# Point mutations in a minibinder against a copper-transporting P-type ATPase

Target, a copper-transporting P-type ATPase from Pseudomonadota (possibly a single domain): MITFEVNDMTCGHCVSTITKALKATDKDARVAIDLASHRVQVEPTSADAEELAEAIKDAGYTPVPVQAGPTAPDKLAGSCCGNCH

Starting minibinder, 93 residues: SLKSAREIAEEIFRDHEEFFATIERLAGISLGDLRRRLEELKKAPSAEGLIALGNAAMMRYERAKGLAPQEVLDQNARIWDKIDAYIEALKNQ

A model of the two together, with the target as the first chain:
Amino acid sequence: MITFEVNDMTCGHCVSTITKALKATDKDARVAIDLASHRVQVEPTSADAEELAEAIKDAGYTPVPVQAGPTAPDKLAGSCCGNCH
Amino acid sequence: SLKSAREIAEEIFRDHEEFFATIERLAGISLGDLRRRLEELKKAPSAEGLIALGNAAMMRYERAKGLAPQEVLDQNARIWDKIDAYIEALKNQ
């Protein structure tokens, strides 16, 4: 799974444009988009991260690769306690 | 060949009905106000109205659930393809 942050993605039309660009590059890819966090998740079948990033760039948007959270995804699921650890 | 603007608008209306039902099911929200706007657009179609409705539907989903799965993205993309075709058809008529 490849994740991009696309901070200039702001509306439903932007979402459709990015979706189409990714599917044009990798027809069988699975795409999920979170507009509020500006995240685009792609499960590719034939393209690599550079090809997918170029597709988003060619669509007129600025992709930034994002790595998976390295340490504690279940803490992100609602157990964030700063000084109350 | 090219479809008329009216034929394209009718496809957009059906796609919106499906999209609203998908959003209501997946996000657990009611889109009654958007359905009312859709009925008004059926009586008097306009590019501005279709654009506004397409954006509103996607924003409602994002506000309620955040991450839009493939089913939502595919329906959103299908609607926007047809909105673009509708606008182009209006230029040729």
């Amino acid at each position: 799974m490849i994740t991009f942050e696309v901070n200039d993605m702001t509306c439903g039309h932007c979402v459709s444009t990015i979706t189409k660009a990714l599917k044009a590059t990798d027809k069988d890819a699975r795409v999920a988009i979170d507009l509020a966090s500006h995240r685009v998740q792609v499960e590719p079948t034939s393209a690599d991260a550079e090809e997918l990033a170029e597709a988003i760039k060619d669509a007129g948007y600025t992709p930034v690769p994002v790595q998976a959270g390295p340490t504690a995804p279940d803490k992100l699921a609602g157990s964030c306690c700063g000084n109350c650890h | 060949s090219l479809k008329s603007a009216r034929e394209i608008a009718e496809e957009i209306f059906r796609d919106h009905e499906e999209f609203f039902a998908t959003i209501e099911r997946l996000a657990g929200i009611s889109l009654g106000d958007l359905r009312r706007r859709l009925e008004e657009l059926k009586k008097a179609p306009s590019a501005e109205g279709l654009i506004a409705l397409g954006n509103a539907a996607m924003m409602r989903y994002e506000r309620a659930k955040g991450l839009a799965p493939q089913e939502v993205l595919d329906q959103n993309a299908r609607i926007w393809d047809k909105i673009d075709a509708y606008i182009e058809a209006l230029k040729n008529q």

The site on the target comprised a helix carrying Gly12, His13, Ser16 and Lys20, a strand including Val31 to Asp34, and the following loop at Leu35 and Ala36. The binder faced it with helices 3 and 4 and their connecting loop. All structures and outcomes here were computed, not measured, and real binding may differ.

## 1. M58Q

Binder Met58, in helix 3, lay against target Gly12. The glutamine variant scored below the starting design, which remained the parent, meaning the best design so far. It could not be placed reliably on the target. Glycine leaves the target backbone exposed, and a nonpolar side chain probably covered that surface better than an amide.

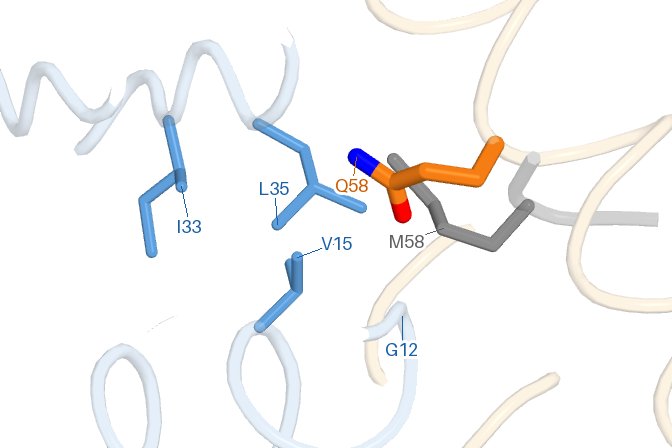
M58Q near target Gly12, Val15, Ile33 and Leu35, with the old side chain gray, the new one orange and target residues blue. In every panel, a dashed line is a polar contact in that particular model; the discussion ignores those that don't recur across predictions.

## 2. D81Y

In helix 4, binder Asp81 formed a salt bridge with target Lys20. Tyrosine was disfavored by the calculation, and the binding geometry became uncertain. Loss of the charge pair was the simplest explanation.

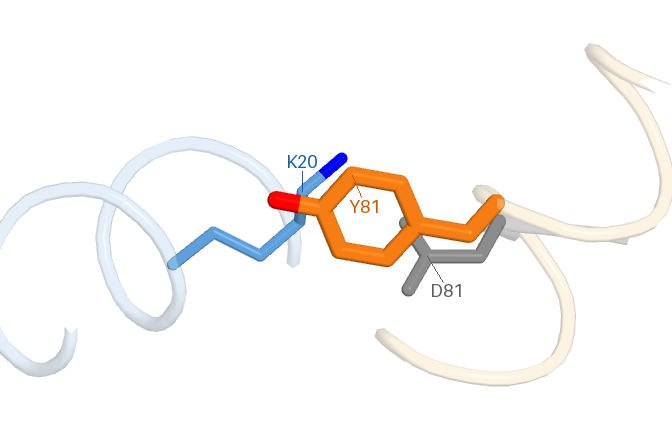
D81Y overlaid on the parent's pose, beside target Lys20.

## 3. D84S

Binder Asp84, a turn further along helix 4, only grazed target His13. Serine gave a poorer predicted binder with no dependable placement. So marginal a contact did not explain the result.

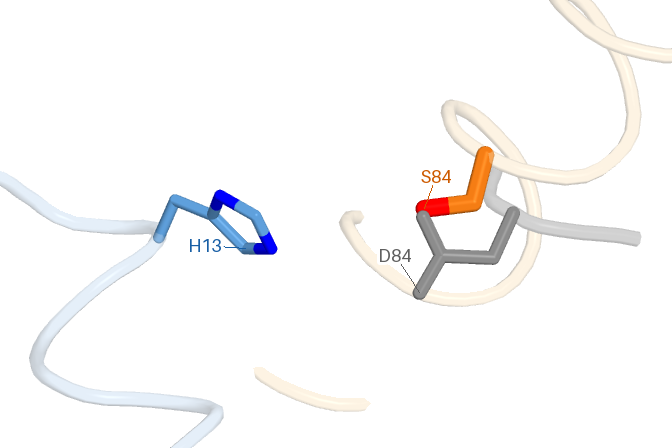
D84S beside target His13.

## 4. W80E

The ring of binder Trp80, in helix 4, covered target Gly12, His13 and Ser16. Glutamate scored below the parent, leaving the complex poorly defined. A smaller, charged side chain presumably could not replace the broad indole surface against the target helix.

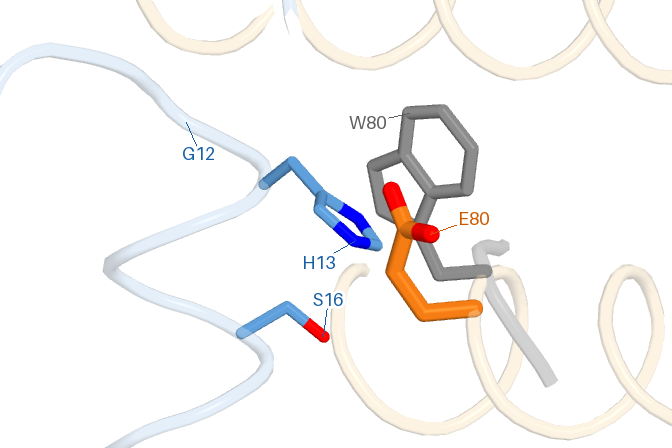
W80E with target Gly12, His13 and Ser16.

## 5. L67S

Leu67, in the binder's connecting loop, rested along target Ala32, Ile33 and Asp34. The calculation disfavored serine and gave no trustworthy arrangement of the chains. Serine was probably too short and polar to cover this face of the strand.

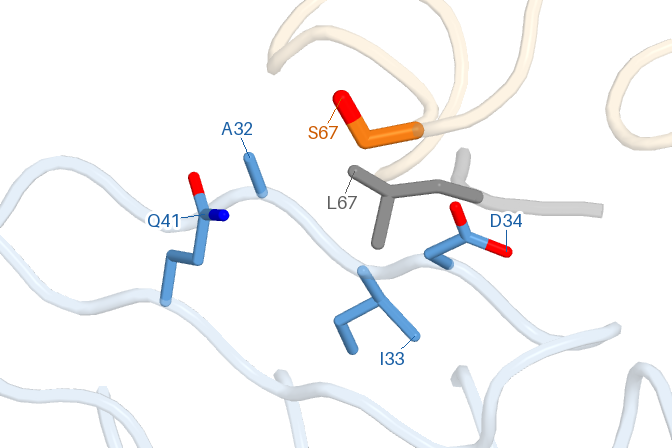
L67S with target Ala32, Ile33, Asp34 and Gln41.

## 6. W80S

This round put serine in place of binder Trp80, which spanned target Gly12, His13 and Ser16. The variant was a poorer predicted binder, and its position was uncertain. Since a neutral residue also fell short, the missing ring likely mattered beyond any effect of glutamate's charge in round 4.

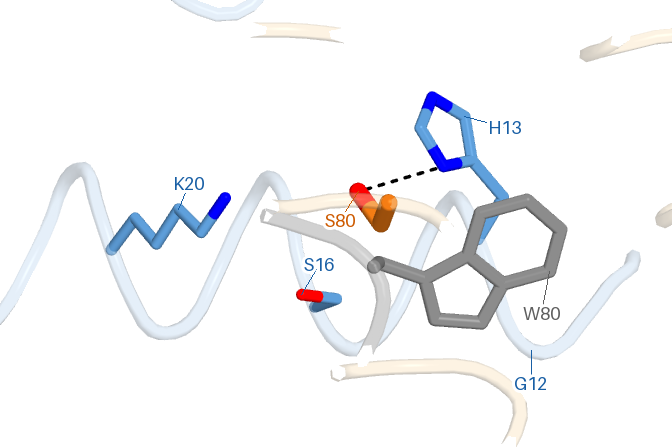
W80S with target Gly12, His13, Ser16 and Lys20.

## 7. A77T

Binder Ala77, in helix 4, scarcely reached target Ser16 and Lys20. Threonine scored above the parent, and A77T was carried forward. The new side chain sat against both residues, which lie a helical turn apart, suggesting that its extra methyl and hydroxyl groups filled a small gap.

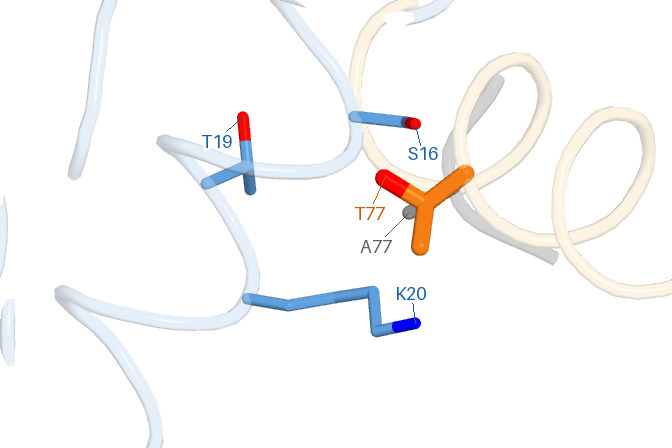
A77T with target Ser16, Thr19 and Lys20.

## 8. M58D

In the new parent, binder Met58 still contacted target Gly12. Aspartate scored far below that parent and yielded no reliable complex. As with glutamine, nonpolar cover was probably lost, here with the added cost of removing water from a charge.

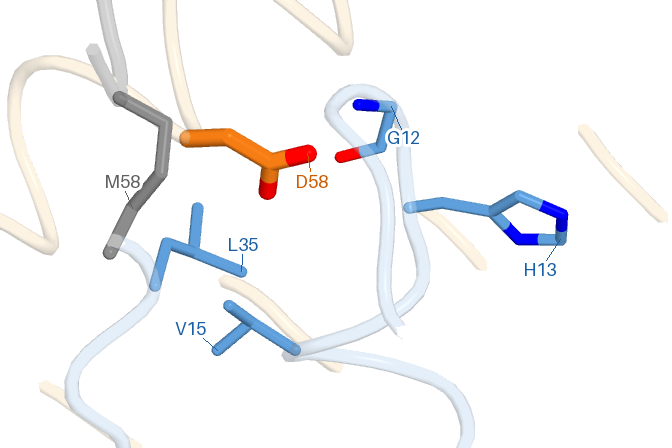
M58D with target Gly12, His13, Val15 and Leu35.

## 9. T77H

Histidine replaced binder Thr77, which touched target Ser16 and Lys20. The mutation was strongly disfavored by the calculation. No credible placement emerged, but the ring may have been too large for the space between the helices.

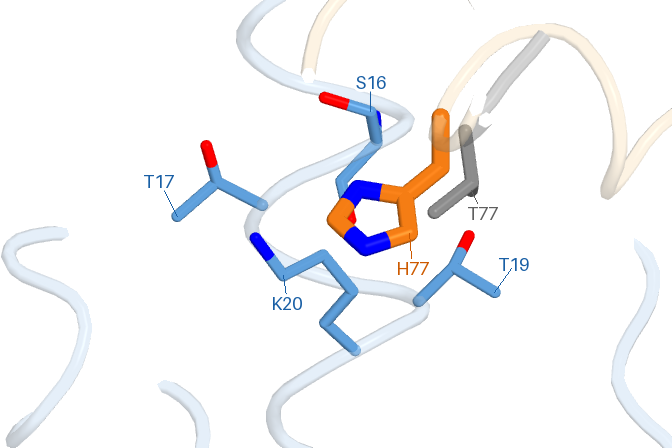
T77H overlaid on the parent's pose, with target Ser16, Thr17, Thr19 and Lys20.

## 10. L67K

Binder Leu67 now contacted target Gln41 as well as Ala32, Ile33 and Asp34. Lysine made a poorer predicted binder. It kept the Ala32 contact and hydrogen-bonded to Gln41, but no longer covered Ile33 or Asp34. Binder Asn55 also gained a hydrogen bond to the backbone of target His13. Together with L67S, this suggested that nonpolar coverage of the strand was worth more than the added polar bonds.

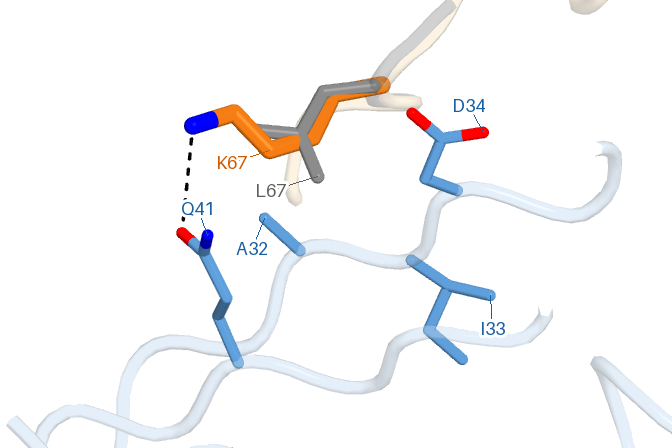
L67K with target Ala32, Ile33, Asp34 and Gln41.

## 11. E62Y

Binder Glu62, in helix 3, touched target Leu35 and Ala36, hydrogen-bonded to the Ala36 backbone, and sat near the like charge of target Asp34. Tyrosine scored below the parent, with no well-defined binding mode. It removed the charge, but its bulk may have crowded the target loop.

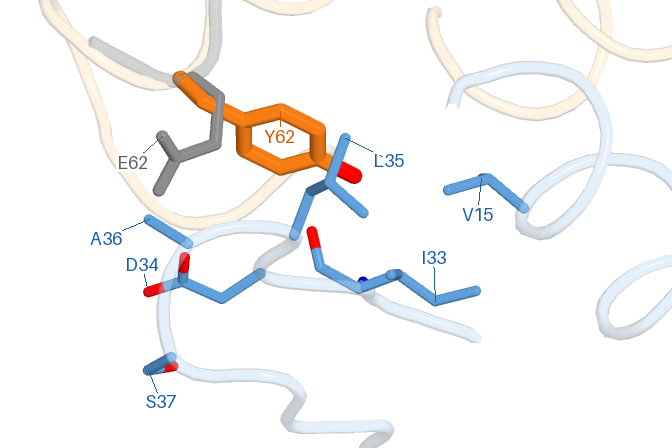
E62Y overlaid on the parent's pose, with target Val15 and Ile33 through Ser37.

## 12. W80Y

Tyrosine was substituted for binder Trp80, over target Gly12, His13 and Ser16. The result was a much poorer predicted binder whose placement was unreliable. An aromatic ring alone appeared insufficient, and all three replacements pointed to a need for the indole's size and shape.

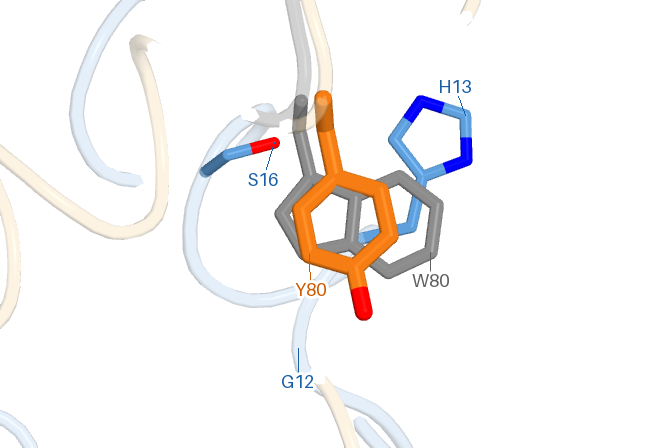
W80Y overlaid on the parent's pose, with target Gly12, His13 and Ser16.

## 13. L73F

Binder Leu73, in helix 4, nestled against target Val31, Ala32 and Ile33. Phenylalanine scored far below the parent, and its contacts could not be assigned with confidence. Both residues are hydrophobic, so the larger, flat ring was probably a poor steric fit.

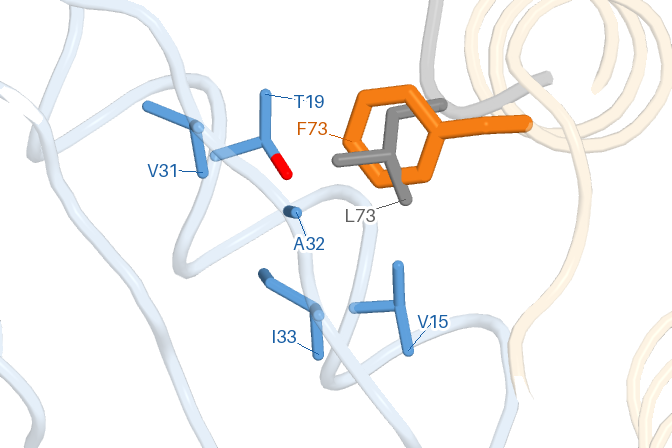
L73F with target Val15, Thr19 and Val31 through Ile33.

## 14. T77Y

Binder Thr77, lying against target Ser16 and Lys20, was changed to tyrosine. The calculation disfavored the mutation and left the orientation in doubt. As with histidine, the likely cause was a ring in a space suited to a small side chain.

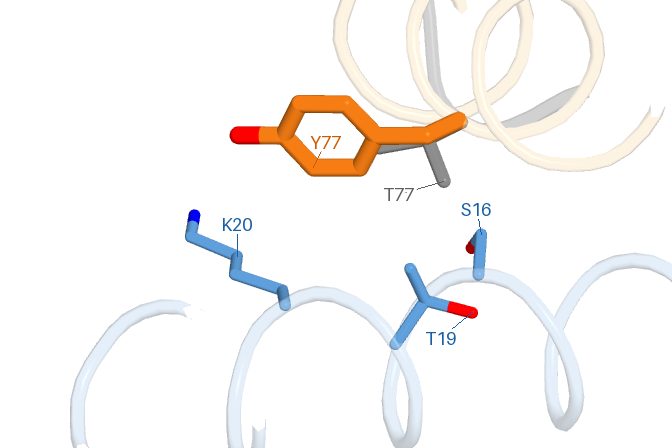
T77Y with target Ser16, Thr19 and Lys20.

## 15. E62S

Serine replaced binder Glu62, which contacted target Leu35 and Ala36 close to Asp34. The variant scored far above the parent, and E62S was retained alongside A77T. Ser62 kept both loop contacts and hydrogen-bonded to the backbone of Leu35 instead of Ala36. Binder Met58 gained contact with target Val15, and binder Met59 with target Ala36, while binder Asp81 lost some close contact with target Lys20. Serine probably relieved the repulsion from Asp34 without tyrosine's bulk, letting helix 3 settle against the target.

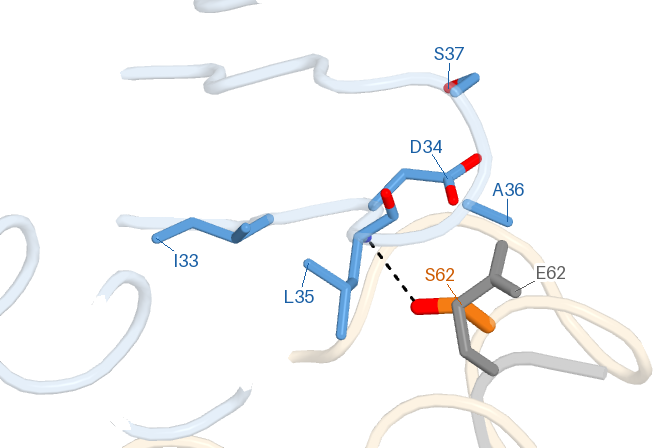
E62S with target Ile33 through Ser37.

## 16. G54A

Binder Gly54, in helix 3, made no consistent contact with the target. Alanine was favored by the calculation and became part of the parent. It made no lasting contact either, so the interface did not explain the gain. Alanine's greater helix propensity may have steadied the segment bearing binder Asn55 and Met58.

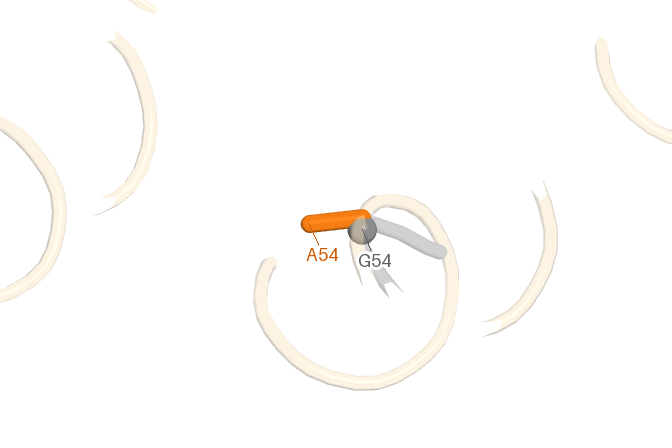
G54A, with no target residue near enough to be drawn.

## 17. N76Y

In helix 4, binder Asn76 hydrogen-bonded to the backbone of target Gly12. Tyrosine produced a much poorer predicted binder. It also bonded to that backbone and added contacts with target Gly12 and Val15, but binder Met58 lost touch with Gly12, and binder Ser62 no longer rested against target Leu35. The ring seemingly made its contacts at the expense of helix 3.

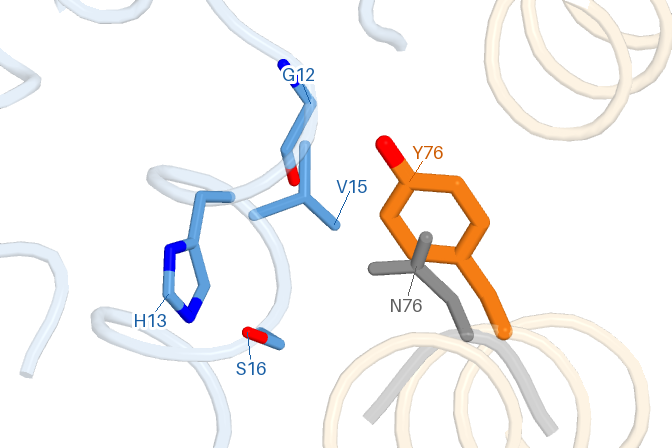
N76Y with target Gly12, His13, Val15 and Ser16.

## 18. R63Q

Binder Arg63, in helix 3, lightly brushed target Ala36. Glutamine scored about level with the parent and was not adopted. Its contact with Ala36 was equally faint, suggesting that this peripheral position did not depend on a positive charge.

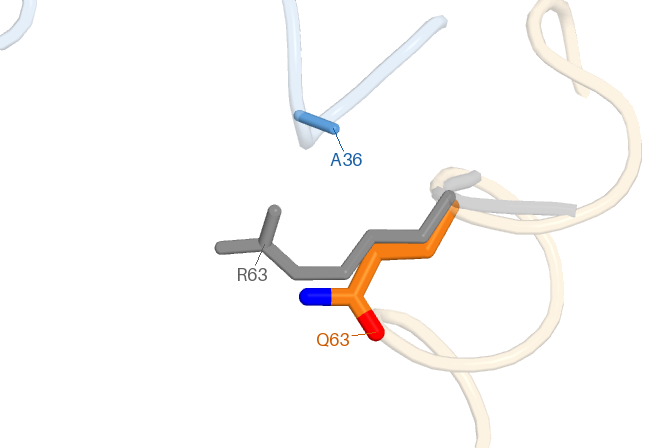
R63Q beside target Ala36.

## 19. N55F

Binder Asn55, in helix 3, formed a hydrogen bond to the backbone of target Gly12. Phenylalanine scored below the parent. It exchanged that bond for contacts with target Cys11 and Leu35. Binder Leu67 reached target Arg39, but binder Met58 lost its contacts with target Gly12 and Leu35. The new nonpolar surface apparently did not repay the lost bond and the disturbance of Met58.

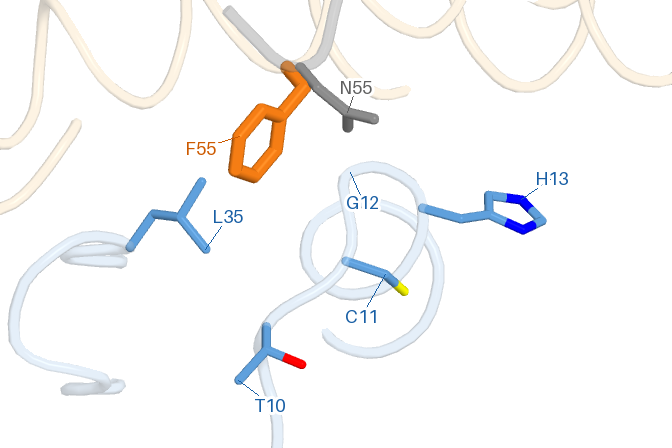
N55F with target Thr10 through His13 and Leu35.

## Final design and target preferences

The best design, G54A+E62S+A77T, scored far above the start and had a confidently predicted interface.

Final sequence: SLKSAREIAEEIFRDHEEFFATIERLAGISLGDLRRRLEELKKAPSAEGLIALANAAMMRYSRAKGLAPQEVLDQNTRIWDKIDAYIEALKNQ

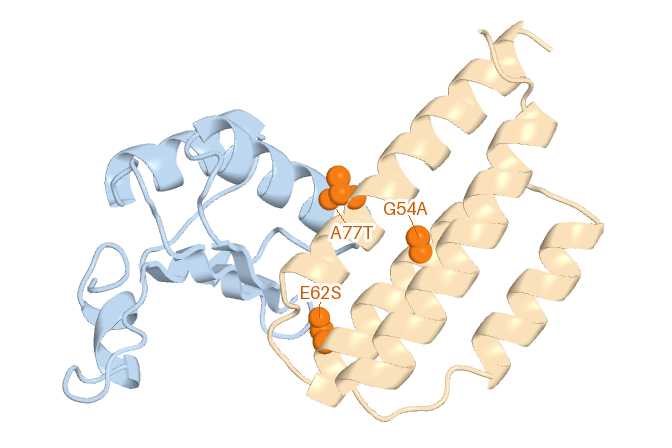
The final complex, with the target pale blue, the binder pale orange and the side chains of G54A+E62S+A77T as orange spheres.

Along the target helix, the predictions favored hydrogen bonds to the Gly12 backbone, supplied in the final design by binder Asn55, Asn76 and Trp80. They also favored broad or flexible nonpolar cover: binder Trp80 lay over target Gly12, His13 and Ser16, and binder Met58 spanned target Gly12, Val15 and Leu35. Target Lys20 was best matched by a compact threonine at binder position 77 and a negative charge at 81.

Along the target strand, the calculation preferred leucines at binder positions 67 and 73. Binder Ala68 and Gln70 hydrogen-bonded to the backbone of target Ile33 and Val31, respectively, but were not varied. The target loop beside Asp34 was best met by a small, neutral hydrogen-bonding residue at binder position 62, with binder Met59 alongside. Binder Ala54 and Asp84 were also preferred, for reasons the contacts did not reveal.

The predictions favored avoiding an acidic residue near target Asp34, polar replacements at binder positions 58 and 67, and smaller substitutes for binder Trp80. Above all, they favored close fit over added bulk, since new rings at binder positions 55, 62, 73, 76, 77 and 81 were all disfavored, even where they made additional contacts.